# Minibinder design against a RelE/ParE family toxin

The starting design was a helical minibinder of 78 residues, modelled against a type II toxin-antitoxin RelE/ParE family toxin from Lachnospiraceae.

Target sequence: MDNFEVKLSRESIYDIADISEYIELRFGFERAEQFDDEIQDVLSELSWKFKHNRGTGIYYRGKLILKKVFKPSIIFYFVDDIEKKIYVVRVLRHERDWQKILRETTSYTFD

Starting binder sequence: MEEEIMRLALEAIAETGDPEVAAEFVRALRSLARGEDPDEAALTLYRLVTSNVPDPDLRRRARRAVLRFLYRARYRRR

This is the structural model for those sequences.
């Protein structure tokens, strides 16, 4: 079984930076370091365990956006089965209005 | 320019041993030093460190330095 390549949008990397800084300011350097490691572990897991996550009901360019819960955050992504890639569009804390954010976003930047 | 990123990236270049990866690091560092689209340079560094630094401690330190830069740059320059 091939692992799919996980690609992060610029927006999702900025999201990670925001969350990491929030954690550092509120809970300290060691907890923020732990978050940085944990998010990478979850993204690595996503490369092979992506099929059973729930959909958001929101589409980006015809692709259903799926969500992977990583408390207190949610990782939002879509899948390209042909190229075997997973495109992470956002990483948002669960209390944010992520439905509005996803609906209002017209484009994501991938390198 | 965040000097911590420069130091950690130079350590990462020394560790990689792949001249094409080293060239990508150098290009991103040059862009960052010149202030030419520093956010894009930092995003590139984040990806390069994640994919190309095998030592987990160095990878963690470098990635964190880049994330801190991205946070500060967004709230300093935008």

The binder sat with helices 3 and 4 against a largely helical face of the toxin. Its Leu43, Tyr46, Leu67 and Leu70 covered a hydrophobic patch formed by target Ile13, Tyr14, Ile16 and Ala17. Nearby, arginines of helix 4 paired with target Asp18, Glu24, Asp36 and Asp37. All structures and binding effects described here were computed, not measured.

## Candidate 1

Y46M and L70I replaced binder Tyr46, which lay on target Ile13 and hydrogen-bonded to Gln40, and binder Leu70, which rested on target Tyr14. The calculation strongly disfavored the pair. No reliable pose emerged. Both new side chains were hydrophobic, so hydrophobicity alone appeared insufficient without the right shape.

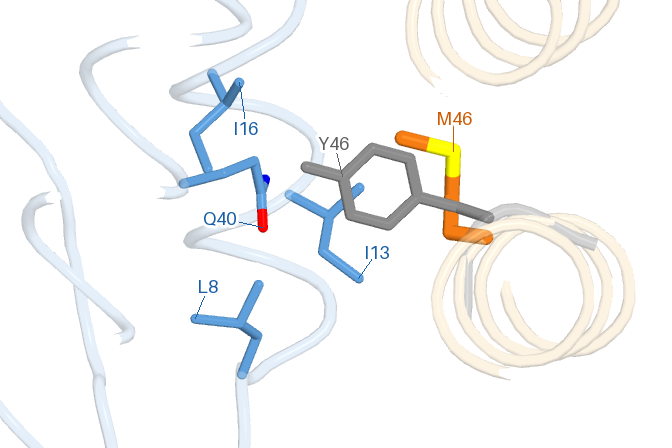
Y46M overlaid on the earlier pose near target Leu8, Ile13, Ile16 and Gln40, with the old side chain gray, the new one orange and target residues blue. These views use one predicted model apiece and draw its polar contacts as dashes; some don't hold up in repeat predictions, and the text doesn't count them.

## Candidate 2

L70V and R74Y altered the binder's Leu70 and Arg74, both in contact with target Tyr14; the arginine also formed a salt bridge with target Asp18. This candidate was heavily disfavored, and its placement was uncertain. Shortening one side chain and neutralizing the other may have loosened the hold around that tyrosine.

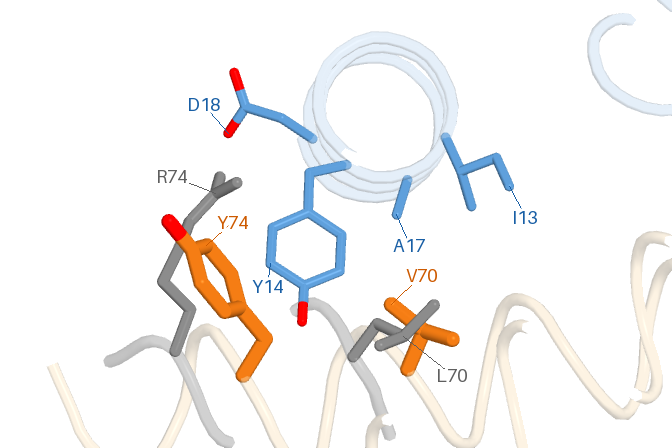
L70V and R74Y with target Ile13, Tyr14, Ala17 and Asp18.

## Candidate 3

D39I and L70G again concerned target Tyr14, which was hydrogen-bonded to binder Asp39 and touched by Leu70. The calculation came out strongly against them and gave no dependable complex. Isoleucine cannot make that hydrogen bond, while glycine offers no side chain and tends to destabilize helices; either could have mattered.

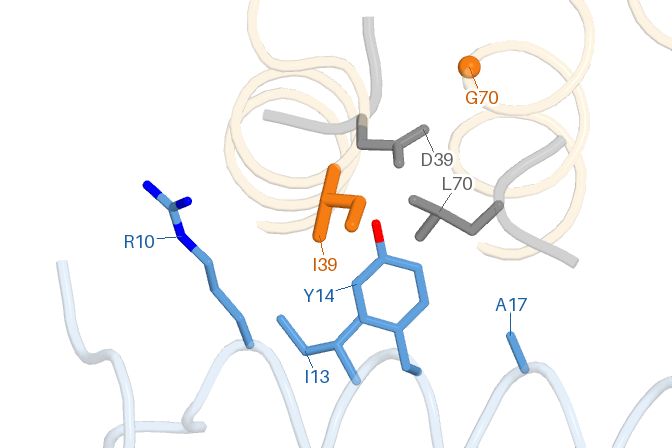
D39I and L70G overlaid on the earlier pose, near target Arg10, Ile13, Tyr14 and Ala17.

## Candidate 4

Binder Arg47 bonded to the backbone of target Leu8 and paired with Asp111, while binder Leu67 covered target Ile16 and Ala17. Substituting them with R47D and L67N was disfavored. The binding mode was unresolved, possibly because aspartate would repel target Asp111 and asparagine suits a nonpolar patch poorly.

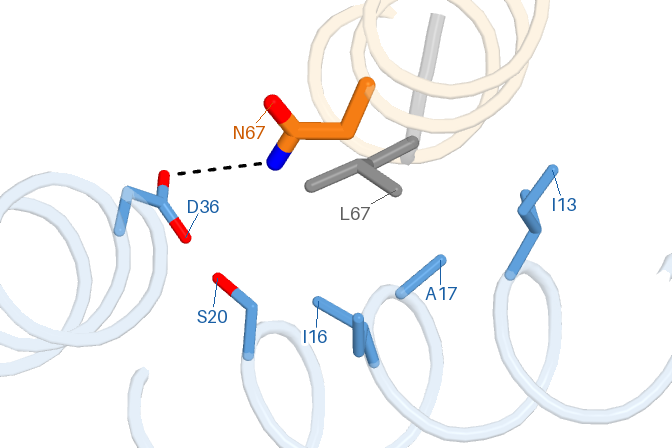
L67N with target Ile13, Ile16, Ala17, Ser20 and Asp36.

## Candidate 5

R63Y, R74V and Y75L changed binder helix 4, where Arg63 leaned on target Gln40, Arg74 engaged target Tyr14 and Asp18, and Tyr75 grazed that aspartate. The set was strongly disfavored, with no trustworthy pose. Removing two positive charges opposite an acidic surface may have contributed, though no single cause could be identified.

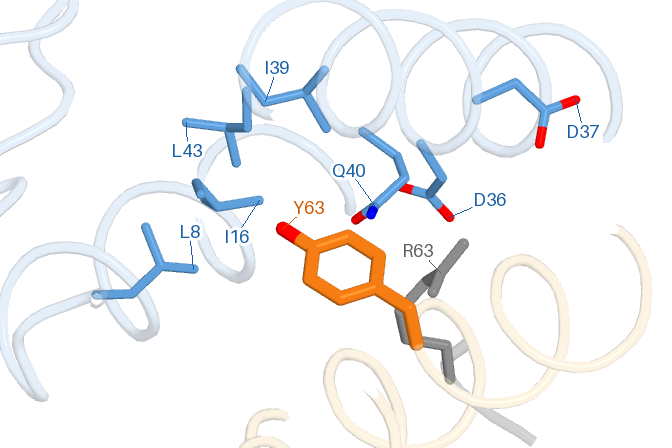
R63Y with target Ile16, Asp36, Asp37, Ile39 and Gln40.

## Candidate 6

Y46V and R63N replaced the binder residues that met target Gln40, of which Tyr46 also covered target Ile13. The calculation disfavored this by a wide margin and could not place the binder reliably. Valine probably lacked the reach of the tyrosine ring, although the asparagine may have shared responsibility.

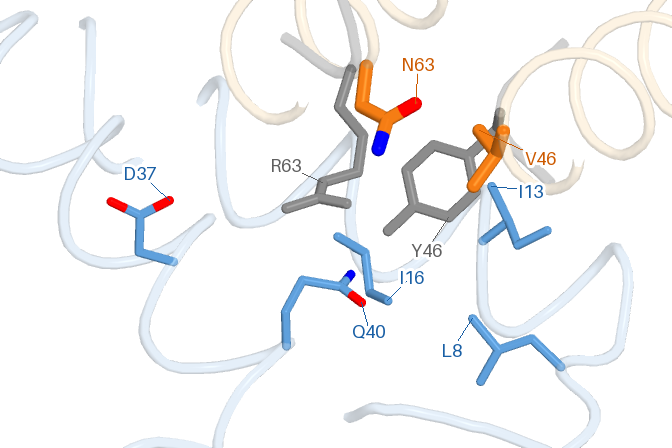
Y46V and R63N overlaid on the earlier pose, near target Ile13, Ile16, Asp37 and Gln40.

## Candidate 7

R63V and R74K exchanged binder Arg63, beside target Gln40, and binder Arg74, which engaged target Tyr14 and Asp18. The calculation strongly favored them, and both were carried forward.

Lys74 preserved the arginine's contacts, and Val63 settled against target Asp36. Binder Leu43 now reached target Tyr14 and binder Thr50 met target Gln40, although binder Tyr46 lost its hydrogen bond to that glutamine. The smaller valine may have allowed closer seating, but its effect was not separated from the lysine's.

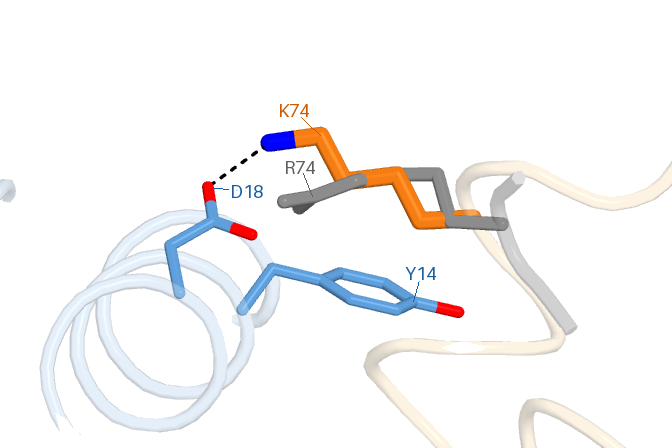
R74K with target Tyr14 and Asp18.

## Candidate 8

E15R, E20D and R78Q involved binder positions in helix 1, helix 2 and the tail, none in lasting contact with the target. They were favored, and the candidate became the best design so far. The new residues also stayed out of the interface, so contacts did not explain the gain. In this model, the hydrogen bond between binder Tyr46 and target Gln40 was present again.

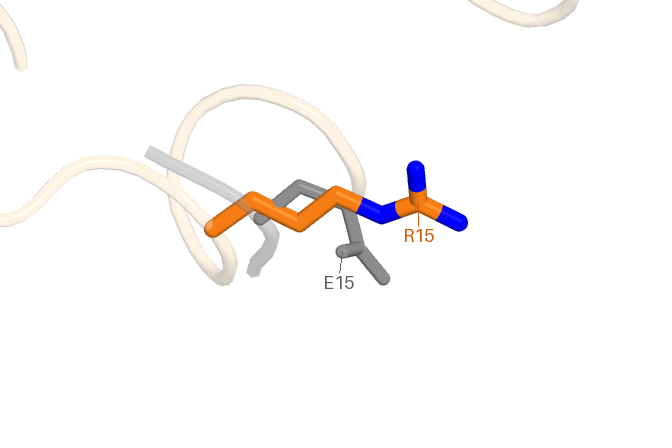
E15R, with no target residue near enough to be drawn.

## Candidate 9

R64K, L67Q and Y71K came together. Binder Arg64 bonded to target Ser20, Glu24 and Asp36; binder Leu67 covered target Ile16 and Ala17; and binder Tyr71 lay across target Ala17, Asp18 and Glu21. The calculation disfavored the combination.

Lys64 retained the polar bonds. Gln67 left target Ile16 and hydrogen-bonded to Ser20 and Asp36, while Lys71 paired with target Glu21 but left Ala17 and Asp18. The added polar interactions apparently did not repay the lost packing.

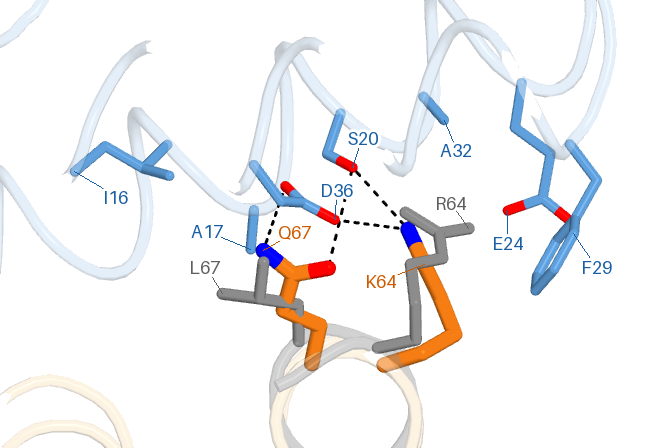
R64K and L67Q with target Ile16, Ala17, Ser20, Glu24, Phe29 and Asp36.

## Candidate 10

E40Y and Y71R replaced binder Glu40, paired with target Arg10 but close to the like-charged Asp111, and binder Tyr71, spread over target Ala17, Asp18 and Glu21. This pair was disfavored.

Tyr40 rested against target Arg10 and Asp111. Arg71 gained a salt bridge to target Glu24 but left Asp18, and binder Lys74 lost its packing against target Tyr14. As in candidate 9, a flexible cation seemed a poor replacement for the ring, though the change at 40 may also have counted.

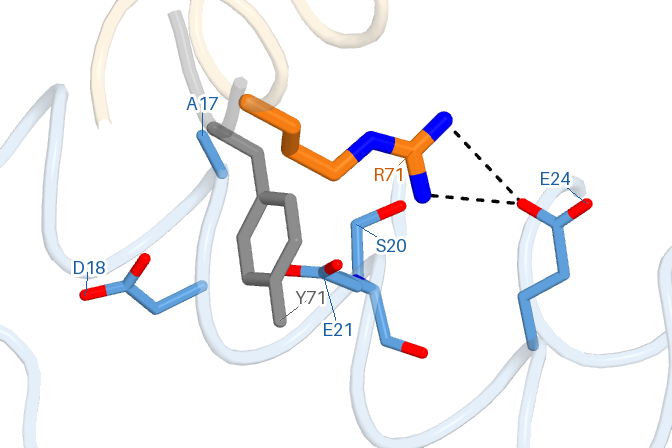
Y71R with target Ala17, Asp18, Glu21 and Glu24.

## Candidate 11

Y46Q and K74H changed binder Tyr46, which contacted target Leu8, Ile13 and Gln40, and binder Lys74, which engaged target Tyr14 and Asp18. The outcome was strongly unfavorable, with no convincing pose. Glutamine can form hydrogen bonds but lacks a broad nonpolar face, a plausible cost alongside the shorter, mostly neutral histidine.

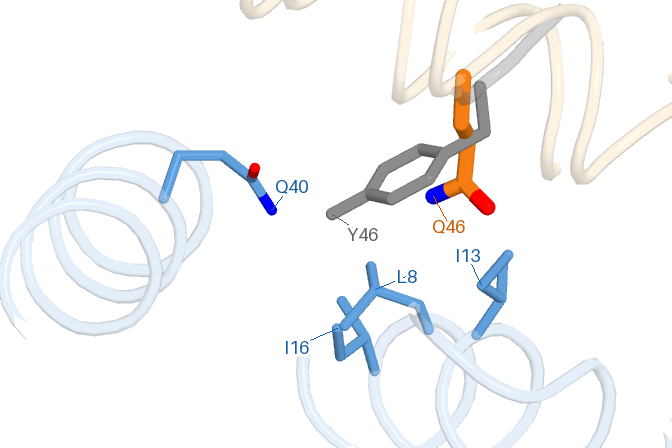
Y46Q overlaid on the earlier pose, near target Leu8, Ile13, Ile16 and Gln40.

## Candidate 12

E40K, Y46F and L70Q altered the binder's Glu40, paired with target Arg10; its Tyr46, against target Leu8, Ile13 and Gln40; and its Leu70, on target Tyr14. The calculation heavily disfavored them and left the pose undetermined. With a possible charge repulsion at 40 and a polar residue at 70, the result could not show whether the tyrosine hydroxyl mattered.

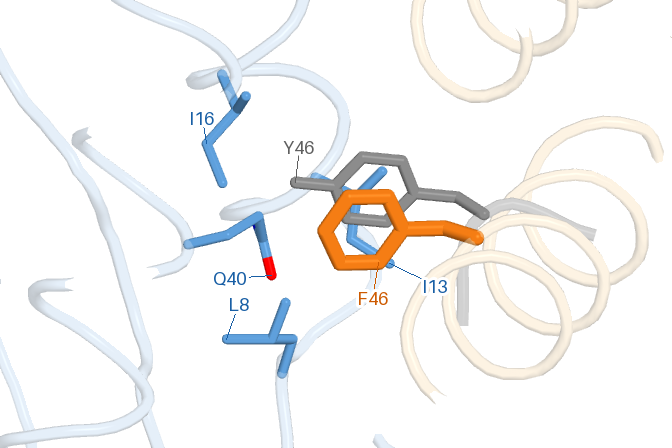
Y46F overlaid on the earlier pose, near target Leu8, Ile13, Ile16 and Gln40.

## Candidate 13

L43W and Y75V replaced binder Leu43, nestled among target Arg10, Ile13 and Tyr14, and binder Tyr75, which only brushed target Asp18. The candidate was strongly disfavored.

Trp43 traded target Tyr14 for Asp111, and Val75 made no lasting contact. Binder Asp39 gained a hydrogen bond to target Tyr14, but binder Arg47 lost target Leu8 and Ile13, and binder Tyr71 lost target Ala17. The bulky indole may have disturbed the seating of both helices.

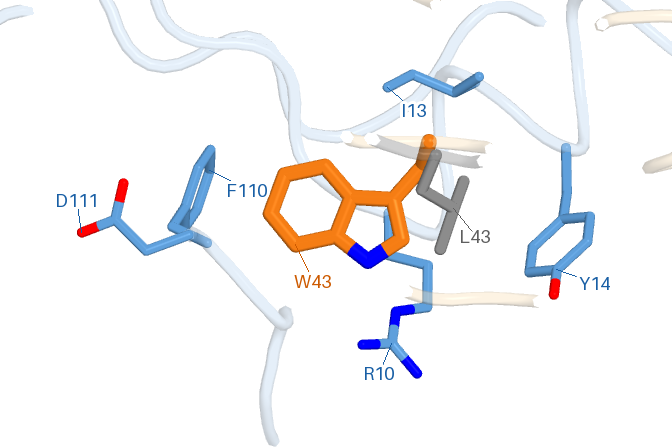
L43W with target Arg10, Ile13, Tyr14, Phe110 and Asp111.

## Candidate 14

D39E, Y46M and R47A fell in binder helix 3. Asp39 skimmed target Tyr14, Tyr46 contacted target Leu8, Ile13 and Gln40, and Arg47 met target Ile13 and the Leu8 backbone. The calculation went strongly against the set, yielding no reliable complex. Y46M, shared with candidate 1, was a likely contributor.

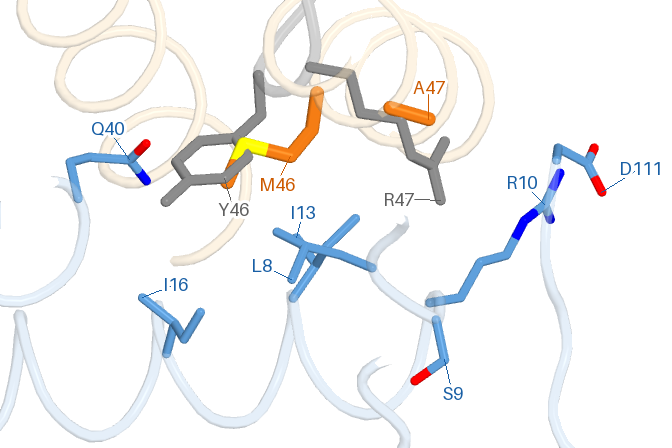
Y46M and R47A with target Leu8, Arg10, Ile13, Gln40 and Asp111.

## Candidate 15

E40F and K74F put aromatic rings in place of binder Glu40 and Lys74, the salt-bridge partners of target Arg10 and Asp18. The calculation was essentially indifferent, and neither was kept.

Phe40 lay against target Asp111 and Phe74 against target Tyr14. Binder Asp39 and Tyr75 gained hydrogen bonds to target Tyr14 and Asp18, respectively. Both salt bridges therefore seemed replaceable, perhaps offset by these contacts and by relief of the repulsion near target Asp111.

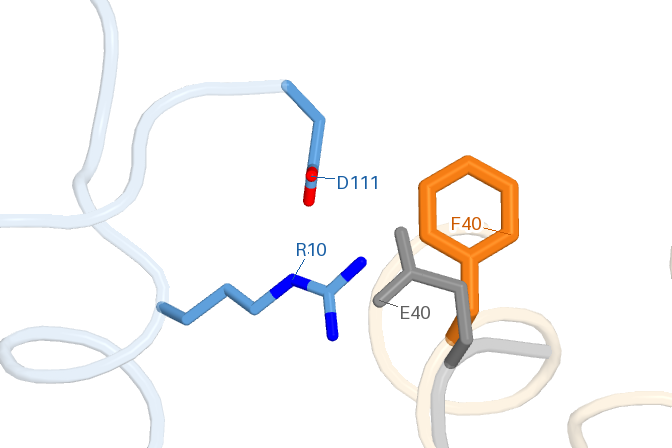
E40F with target Arg10 and Asp111.

## Candidate 16

D39E and R47V changed binder Asp39, in marginal contact with target Tyr14, and binder Arg47, which touched target Ile13 and bonded to the Leu8 backbone. The pair was favored and joined the best design so far.

Glu39 hydrogen-bonded to target Tyr14, probably helped by its extra length, while Val47 only grazed target Ile13. The arginine's backbone bond was thus dispensable here. Since candidate 14 also carried D39E, its poor outcome more likely came from Y46M or R47A.

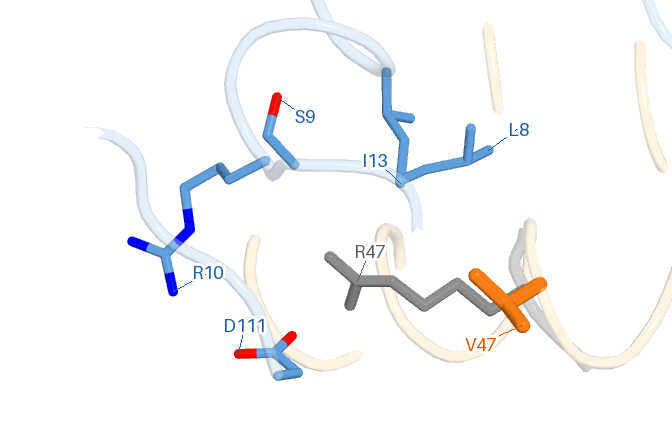
R47V with target Leu8, Ser9, Arg10, Ile13 and Asp111.

## Candidate 17

V21I and E36I affected a residue in binder helix 2 and one in a loop, neither consistently touching the target. They were neither favored nor disfavored and were not retained. Both isoleucines remained outside the interface, consistent with the lack of effect.

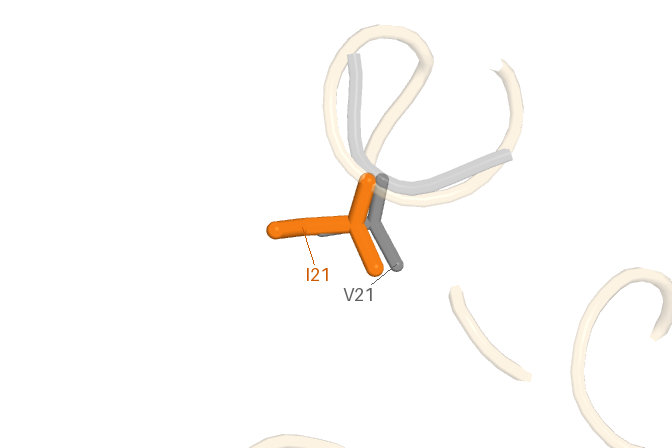
V21I, with no target residue within drawing range.

## Candidate 18

E40D and R68N shortened binder Glu40 and Arg68, which paired with target Arg10 and Glu24, respectively. The calculation showed little preference, so the best design so far stood.

Asp40 kept the salt bridge and remained near target Asp111. Asn68 hydrogen-bonded to target Glu21, which also gained a salt bridge from binder Arg64. This polar edge seemed able to exchange partners at little cost.

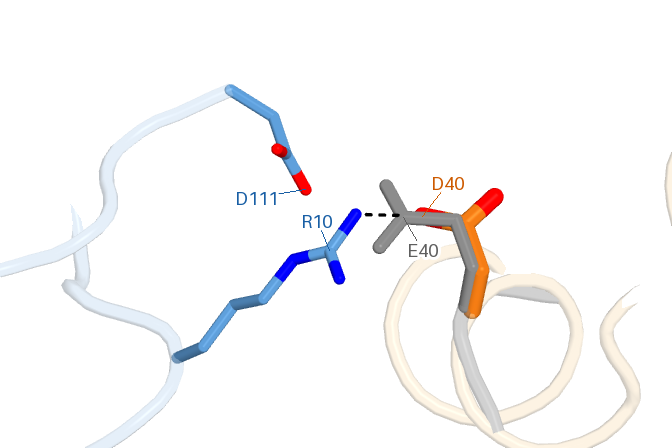
E40D with target Arg10 and Asp111.

## Candidate 19

R64F and R68M replaced binder Arg64, which bonded to target Ser20, Glu24 and Asp36 and lay against Phe29 and Glu33, and binder Arg68, also paired with target Glu24. They were strongly disfavored.

The binder adopted a different pose, with Phe64 on target Ile13, Ile16 and Gln40, and Met68 on target Ala17. Nonpolar side chains probably could not hold the acidic patch. Because candidate 18 tolerated losing Arg68, Arg64 looked like the more important loss.

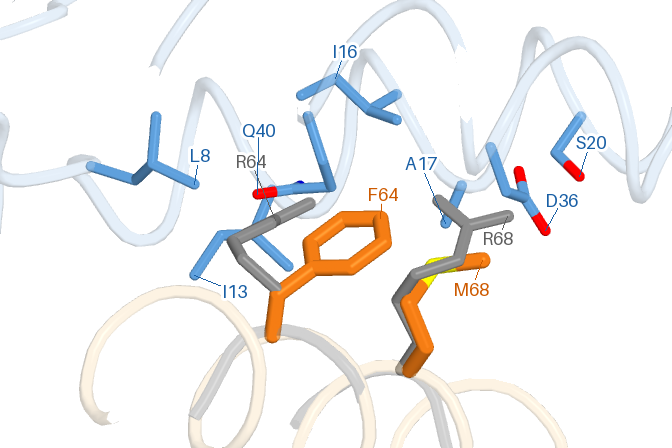
R64F and R68M with target Ile13, Ile16, Ala17 and Gln40, the earlier binder overlaid on the new pose.

## The final design

Candidate 16 was the best overall, combining E15R, E20D, D39E, R47V, R63V, R74K and R78Q. The calculation strongly favored it over the start and modelled its interface with confidence.

Final binder sequence: MEEEIMRLALEAIARTGDPDVAAEFVRALRSLARGEDPEEAALTLYVLVTSNVPDPDLRRRAVRAVLRFLYRAKYRRQ

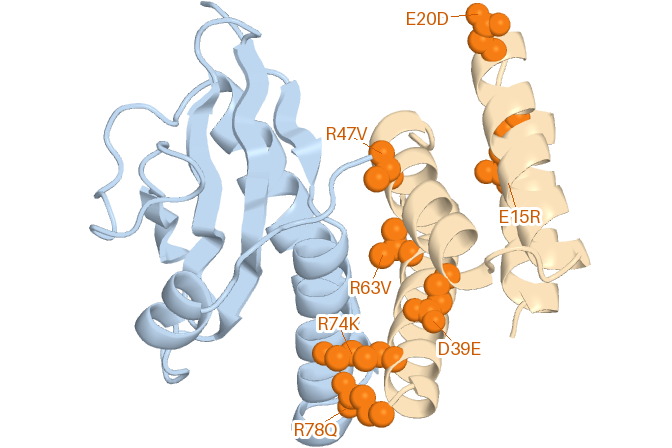
The final complex, with the target pale blue, the binder pale orange and side chains differing from the start as orange spheres.

## What the predictions favor

No substitution was tested alone, so these preferences were inferred from combinations.

At the hydrophobic center, the predictions favored binder Leu43, Tyr46, Leu67 and Leu70 over target Ile13, Tyr14, Ile16 and Ala17, with binder Tyr71 extending the cover to target Asp18 and Glu21. Every candidate altering one of these was disfavored, and all those changing 46 or 70 lost a reliable pose.

Facing the target's acidic residues, the best model kept binder Arg64 on Glu24 and Asp36, and the untested Arg60 on Asp37. It had a compact valine at binder position 63, a glutamate at 39 reaching target Tyr14, and a lysine at 74 spanning target Tyr14 and Asp18. The periphery allowed more freedom, accepting aspartate or phenylalanine at binder position 40, valine at 47, asparagine at 68 and phenylalanine at 74 in the combinations tried.

The changes to avoid, by these predictions, were reshaping binder Tyr46 or Leu70, adding bulk at 43, placing polar residues at 67 or cations at 71, and making the pair at 64 and 68 nonpolar.